User: The target is a GDSL esterase/lipase from Pentapetalae, possibly a single domain of it.

Target sequence: MNGRRFVVANVGPIGCIPYERSINQLKEGKCVDLAENLSTQYNAQLKDLLAELNDNLHGATFVLANVYDLVSEIITNYAKYGFRTASTACCGDGGEYAGIIPCGPISTLCSDRYKHVFWDPNHPSEATNIILAKQLVDGDNTYVSPINLRQLRDL

Starting binder: FDDAVLEARDDDDLEEAIADFLQANQSGRPSRSVTPTDDDRPSITFFFASPDLSDLAAFLRERLS

Co-folded model of the target and the binder:
């Protein structure tokens, strides 16, 4: 009998998105510490919950998708992944990071969307989501645990 | 409670399916149910983290009871 299969994505580094950088006038490379601390505290509790559920609910398998660490890695090391910026939105306006005014029909667009980690003030670009998917499907346990998504499918 | 169902089939490109799923759901789009197949293939239920961890735990325990 096949068990039920669940993936739970944790909270990403929301203190590092172009909106938060712009509204808080952050220096390059800085994130909003309060938001990051709340996210990491929540994510630690989520990890413990999923471990408990895996131990106690014998008909289900729960996989943690650690998007916090994965997106944080891409932001920190964006040039390694072929990006030009991890701080400025491709579509958005306002502030140093184009992060205050939401993307809309009259917004300024960057010329090189595949070089931006962030599409708009709040969301990853398509290129970033492709990198996330590769790591979650076939990556090691750093970003997806206790098994990756291909292993979860094949159970 | 925000959830999404992702069904992986034998002939699907799993990497592409996950990338498309992330694109749609990280932009705030509603979750979608996939219509039933004619076999017993399992689905993967994908959740984005809830602000209330106790509610997530109760929801998952109820779904599995």
């Amino acid at each position: 009998m096949n068990g039920r299969r669940f993936v739970v994505a944790n909270v990403g580094p929301i203190g590092c998105i172009p909106y938060e950088r712009s509204i808080n006038q952050l220096k390059e490379g800085k994130c909003v510490d309060l938001a990051e601390n709340l996210s990491t505290q929540y994510n630690a509790q989520l990890k413990d919950l999923l471990a408990e559920l895996n131990d106690n609910l014998h008909g289900a398998t729960f996989v943690l998708a650690n998007v916090y660490d994965l997106v944080s890695e891409i932001i920190t090391n964006y040039a390694k992944y072929g990006f030009r910026t991890a701080s400025t939105a491709c579509c958005g306006d306002g502030g140093e990071y184009a992060g205050i005014i939401p993307c809309g029909p009259i917004s300024t667009l960057c010329s090189d969307r595949y070089k931006h980690v962030f599409w708009d003030p709040n969301h990853p670009s398509e290129a970033t989501n492709i990198i996330l998917a590769k790591q979650l499907v076939d990556g090691d346990n750093t970003y997806v645990s206790p098994i990756n998504l291909r292993q979860l499918r094949d159970l | 409670f925000d959830d999404a169902v992702l069904e992986a089939r034998d002939d699907d490109d799993l990497e592409e399916a996950i990338a498309d799923f992330l694109q749609a759901n990280q932009s705030g789009r509603p979750s979608r149910s996939v219509t039933p197949t004619d076999d017993d293939r399992p689905s993967i239920t994908f959740f984005f983290a809830s602000p209330d961890l106790s509610d997530l735990a109760a929801f998952l325990r109820e779904r599995l009871s």

Reply: All structures and binding outcomes here are computed, not measured.

User: Are I18V, F46Q and L64A together neutral for binding?

Reply: Yes, they are predicted to be neutral. Neither this mutant nor the starting binder is placed reliably on the target, so the start remains the reference.

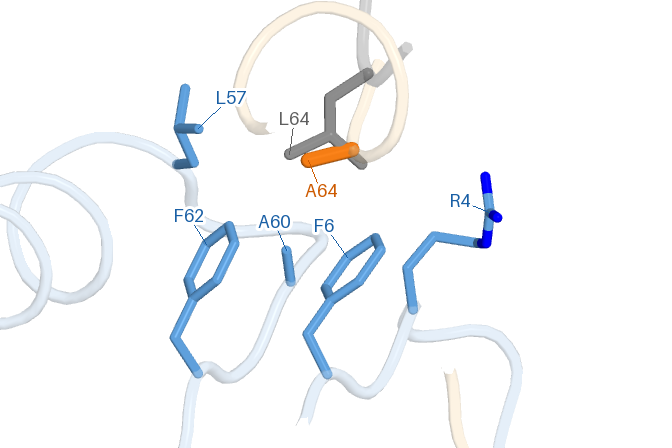
L64A near target F6 and F62, with the old side chain gray, the new one orange and target residues blue. The close-ups each come from a single predicted structure, whose polar contacts are dashed; some don't hold up in repeat predictions, and the text doesn't count them.

User: Do P42K, I44V and L60F improve binding?

Reply: No, predicted binding is neither better nor worse. Altering a loop, the second strand and the second helix still leaves the placement uncertain.

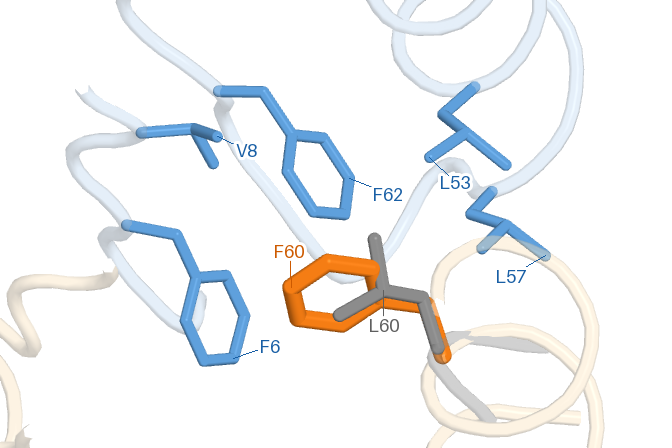
L60F near target F6, V8, L53 and F62.

User: Do D40E, P51K and L56S make a weaker binder?

Reply: No, modelled binding is essentially unchanged. These loop and helix changes yield no dependable contacts to interpret.

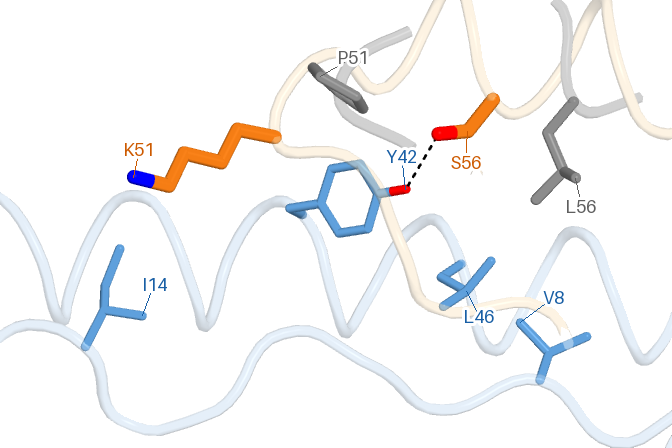
L56S and P51K near target I14, Y42 and L46.

User: What is the impact of R32S with L64A?

Reply: Predicted binding strength increases, and this becomes the reference. The binder now has a defined placement, with A64 in its second helix against target F6 and F62, while S32 makes no lasting contact. A small side chain may fit better beside those rings, but L64A brought no gain with different companions earlier, so neither change gets sole credit.

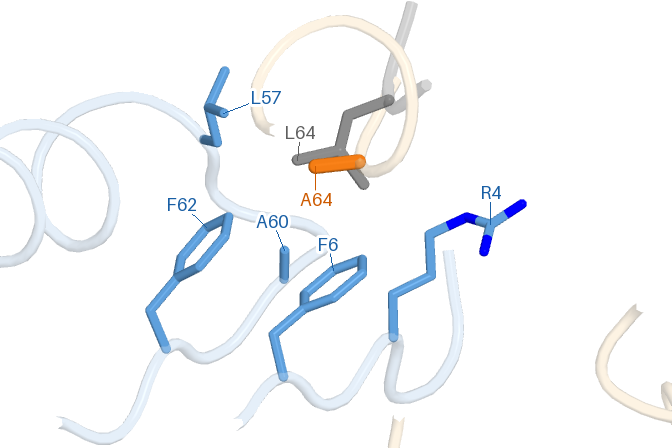
L64A near target R4, F6 and F62.

User: Are D10Q, Q26M and R41F likely to strengthen binding?

Reply: No, they are probably neutral, and the reference stays. Binder loop residue Q26 hydrogen-bonds to target N129 and the P124 backbone, whereas methionine rests against target V67 and P124, perhaps an even trade. Binder positions 10 and 41 contribute little either way.

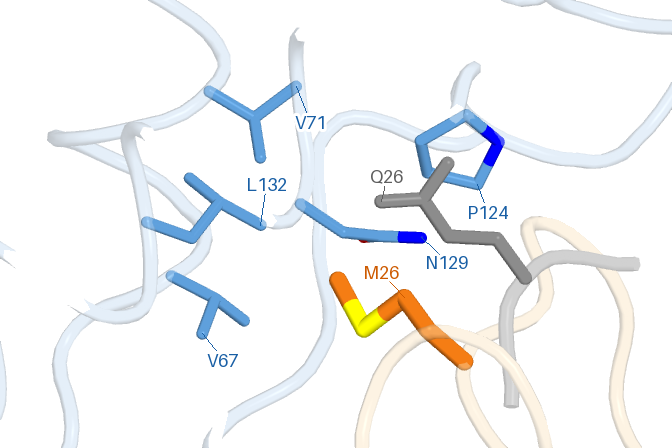
Q26M near target V67, P124 and N129, with the old binder overlaid on the new pose.

User: Is L53Y with A57I neutral?

Reply: No, it is predicted to be detrimental, and the placement becomes uncertain. In the reference, binder L53 nestles against Y42, Q45, L46 and L49 on a target helix, and binder A57 also meets L49. Larger side chains may crowd that surface.

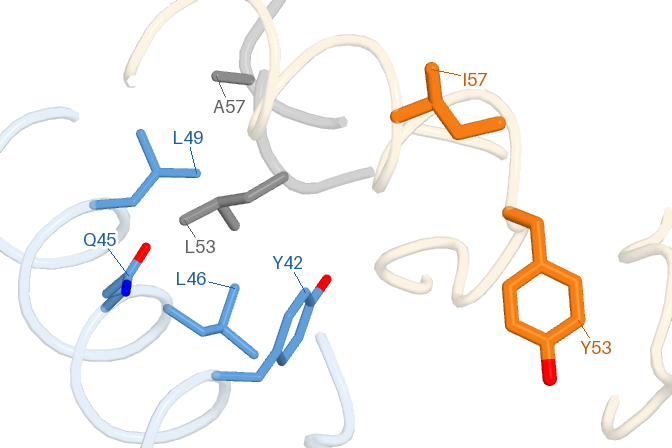
L53Y and A57I near target Y42, L46 and L49, with the mutant overlaid on the earlier pose.

User: Do Q26V, F47E and A64W represent an improvement?

Reply: No, a predicted regression, with no reliable placement. Valine cannot make binder Q26's side-chain hydrogen bonds. Glutamate puts a charge where binder F47 covers target F6 and V8, and tryptophan is far bulkier than binder A64. Any of these could be responsible.

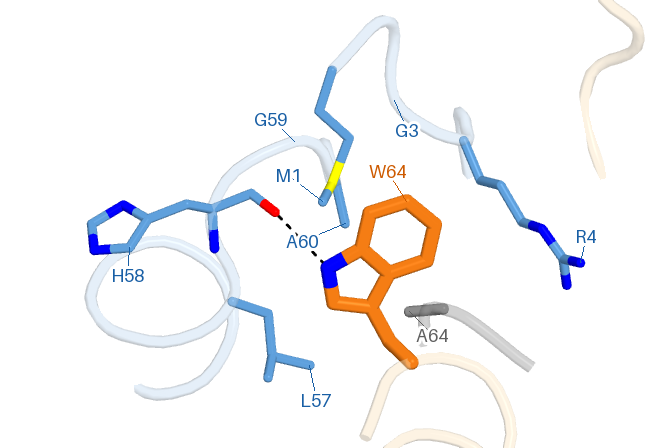
A64W near target R4, L57 and A60.

User: Do I18V and Q26H weaken binding?

Reply: No, computed binding is about level, and the reference stays. In the binder's first helix, valine keeps isoleucine's contacts with target A133, V137 and L149. Binder H26 gives up the bonds to target P124 and N129 but gains a backbone hydrogen bond to H123.

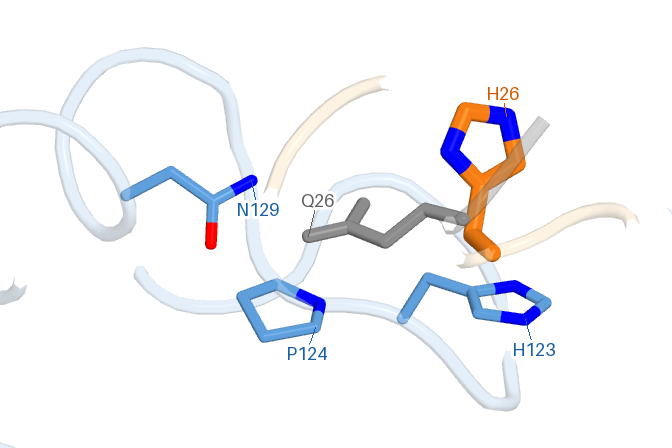
Q26H near target H123, P124 and N129.

User: How do E15K, Q23E and L60S affect binding strength?

Reply: It is predicted to decrease, and the placement is no longer dependable. Binder E15 lies against target K134 and binder Q23 against target E126, so both changes could bring like charges together. Serine also removes binder L60's nonpolar contact with target L53 and F62.

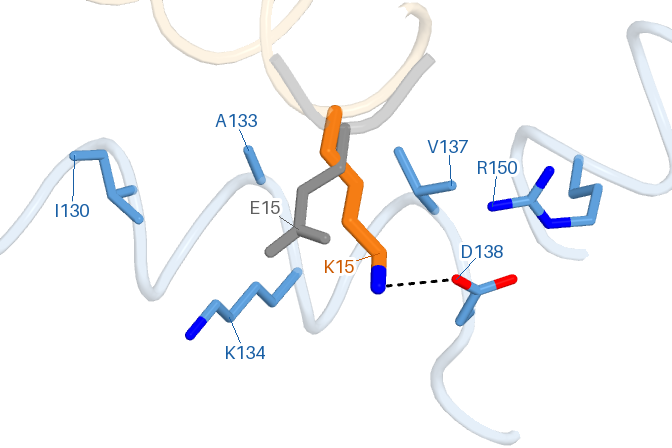
E15K near target A133, K134 and D138.

User: Are P30G, P36I and T37L likely to strengthen binding?

Reply: Yes, likely, and this becomes the reference. None of the old residues holds a steady contact. In a shifted pose, binder I36 lies on target F6, and binder L37 pairs its backbone with target R5 while touching V7 and L152. Binder G30 only grazes the target. Replacing a proline and adding nonpolar side chains plausibly helps the binder's first strand pair with the target's.

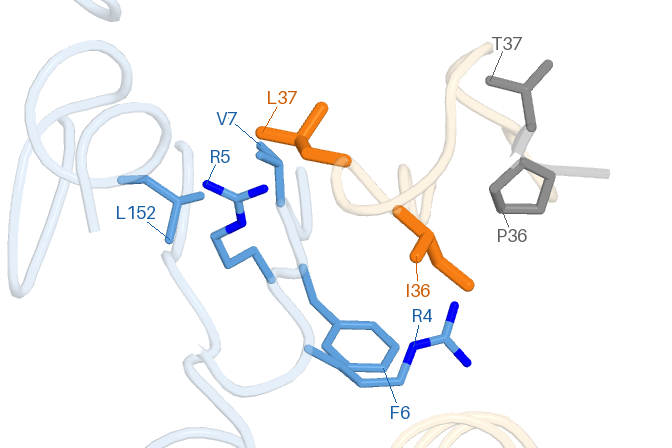
T37L and P36I near target R5, F6, V7 and L152, with the old binder overlaid on the new pose.

User: Are T35Y, D38Y and F48M neutral?

Reply: No, they are predicted to be detrimental. Binder Y35 keeps its backbone pairing with target V7, and position 48 has little contact to lose. The likeliest cost is at binder D38, whose salt bridges and hydrogen bonds to target R4 and R5 give way to a glancing tyrosine contact.

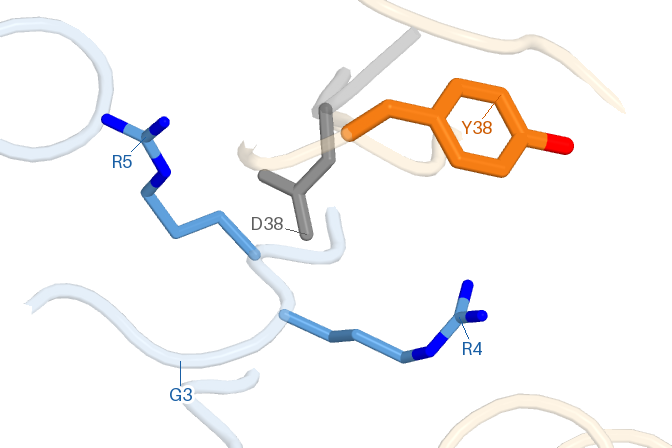
D38Y near target R4 and R5.

User: Do I18V, S27N and I36V improve binding?

Reply: No, the prediction is a regression. Binder positions 18 and 27 keep their contacts, but the shorter V36 no longer reaches target F6. The pose shifts, and binder S32 loses its hydrogen bond to target Y42. I36V is a suspect, though it is not tested alone.

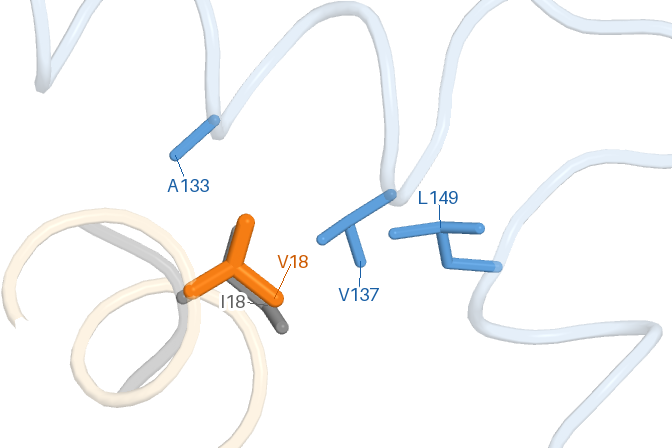
I18V near target A133, V137 and L149.

User: Do E15R and L56V make a weaker binder?

Reply: Yes, weaker in the prediction. Arginine turns binder E15's unfavorable proximity to target D138 into a salt bridge, though it approaches the positive target R150. Binder position 56 skims target Y42, L46 and L49 either way. The contacts do not clearly explain the decline.

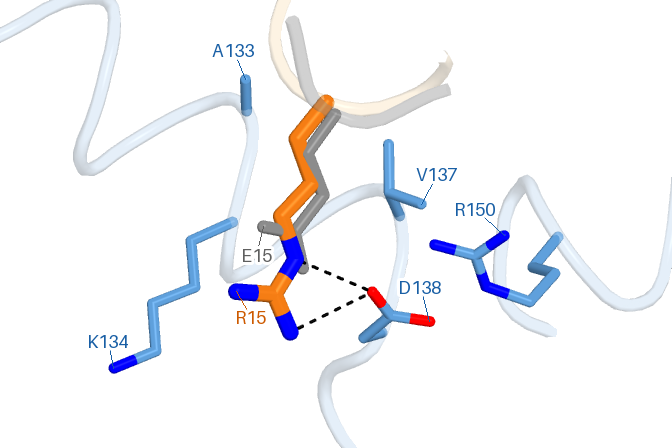
E15R near target K134, D138 and R150.

User: What is the impact of R29T with L37R?

Reply: Modelled binding strength decreases, and the pose shifts. Binder position 29 lets go of target I17 and Y19. Binder R37 loses both the backbone pairing with target R5 and the contacts with V7 and L152. Arginine probably suits this nonpolar spot among target arginines poorly.

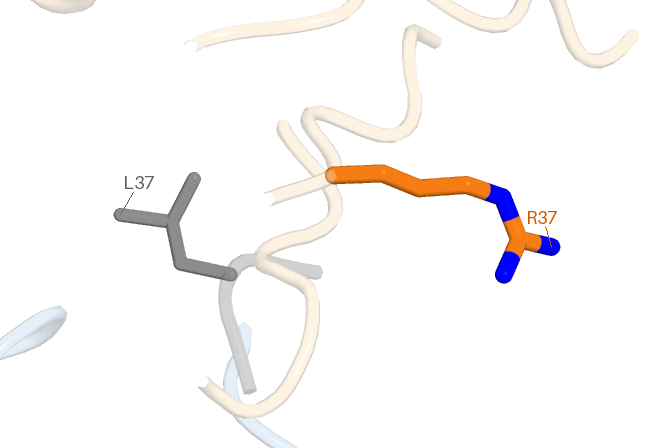
L37R with the old binder overlaid on the new pose and no target residue near enough to draw.

User: Are F1Q and S65E likely to strengthen binding?

Reply: No, they probably weaken it. Binder F1 rests on target E126 and I130, while S65 brushes target R4. Neither replacement holds a contact, and the pose moves, suggesting that even the chain ends matter.

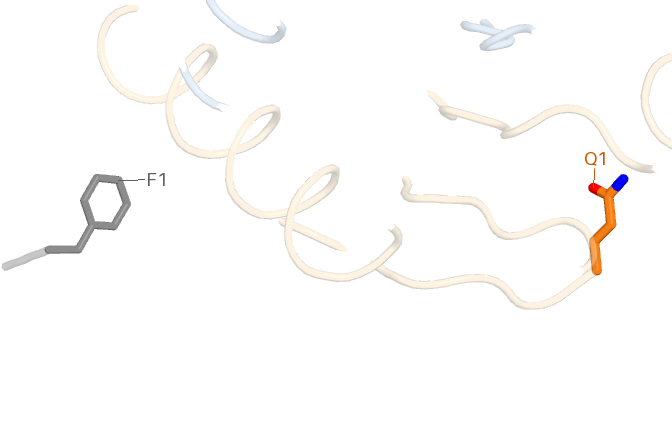
F1Q with the old binder overlaid on the new pose and no target residue in range.

User: Are F1W, P51L and L60A neutral?

Reply: No, they are predicted to be severely detrimental, leaving no trustworthy placement. Binder L60 sits among target F6, L53 and F62, a space alanine would probably underfill. Binder P51 only grazes target Q45, but replacing it may alter the loop, and the larger W1 may also contribute.

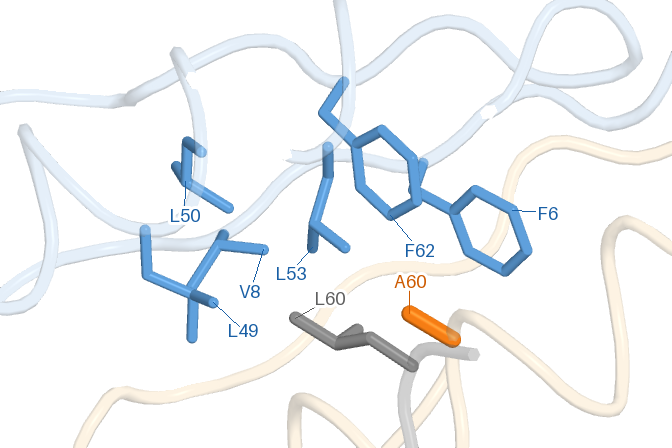
L60A near target F6, L53 and F62.

User: Do D10S, T35L and R63E represent an improvement?

Reply: Yes, a predicted improvement, and the new reference. Binder E63 keeps arginine's contacts with target R4 and F6 and adds a salt bridge to R4. Binder L35 adds side-chain contact to its backbone pairing with target V7, and S10 brushes target I130 and K134. Elsewhere, binder D12 gains a salt bridge to target R150. Better charge matching may help, but no change is isolated.

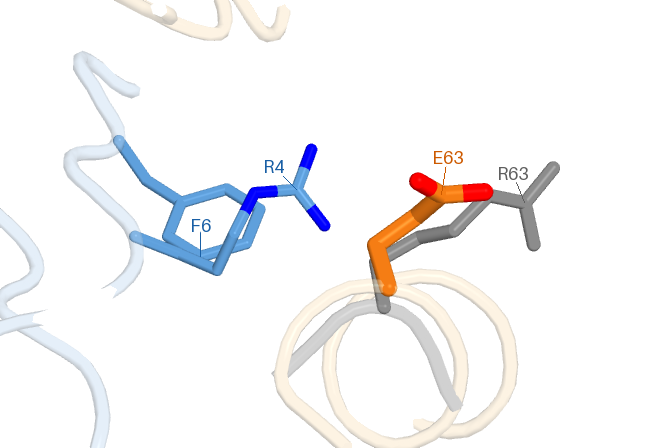
R63E near target R4 and F6.

User: Do A19L and F47G weaken binding?

Reply: No, they are predicted to strengthen it, and this becomes the reference. Binder A19 touches target I130, and leucine reaches N129 too, perhaps seating the first helix better. Binder F47 only skims target Y42 by now, so glycine sacrifices little direct contact.

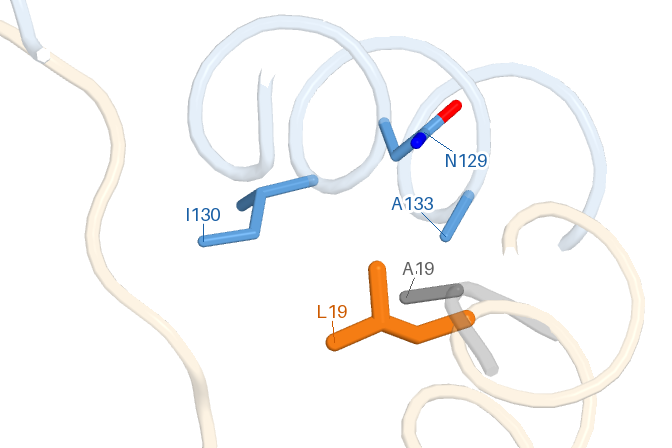
A19L near target N129, I130 and A133.

User: How do Q23R, S33A and L37R affect binding strength?

Reply: Predicted strength falls sharply, and the pose shifts. Binder R23 gains a salt bridge to target E126, but position 33 loses its backbone pairing with target A9, and position 37 loses target R5, V7, L152 and R153. Both L37R mutants fare worse, which points to disrupted strand pairing without proving it.

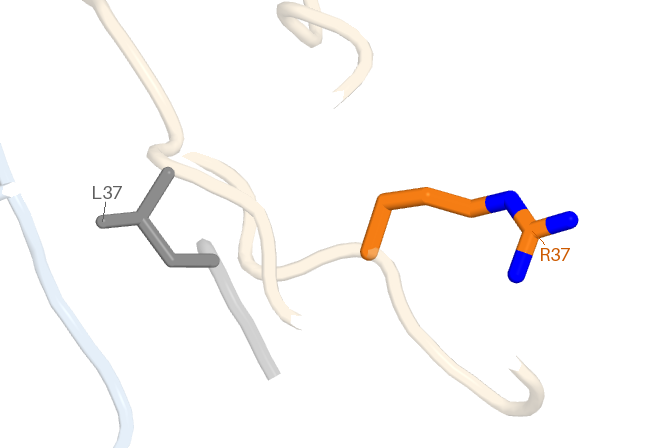
L37R with the old binder overlaid on the new pose and no target residue close enough to show.

User: Which design is best overall?

Reply: The one carrying D10S, A19L, P30G, R32S, T35L, P36I, T37L, F47G, R63E and L64A. It is predicted to bind far better than the start, with a confidently modelled interface.

Final binder: FDDAVLEARSDDDLEEAILDFLQANQSGRGSSSVLILDDDRPSITFGFASPDLSDLAAFLREEAS

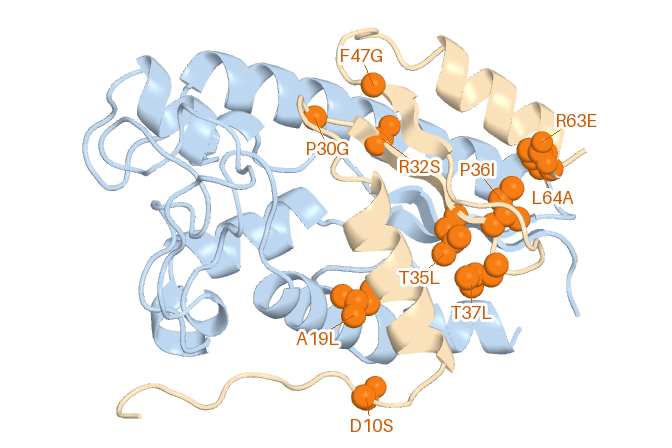
The final complex, with the target pale blue, the binder pale orange and side chains that differ from the start as orange spheres.

User: What does this target want from a binder?

Reply: The predictions favor a strand paired with the target's own, with binder S33, L35 and L37 bonding to the backbone of target A9, V7 and R5. Nonpolar side chains suit binder positions 35 to 37, and S32 hydrogen-bonds to target Y42.

On one side, binder L14, I18, L19 and L22 cover the target surface around I130, A133, L136 and V137. On the other, binder L60 and a small A64 meet target F6, while binder F48, L53 and A57 lie along the target helix bearing Y42 and L49.

Acidic residues are favored around the edges, with binder D38, D39 and E63 facing target R4, D12 facing target R150, and E15 facing target K134. Binder position 26 is more tolerant, accepting methionine or histidine.

Judging from mutants that all combine changes, the predictions argue against shrinking binder L60 or I36, adding much bulk at 53, 57 or 64, removing the charge at 38, or placing positive residues at 15 or 37. They also disfavor gaining a salt bridge at the expense of strand pairing.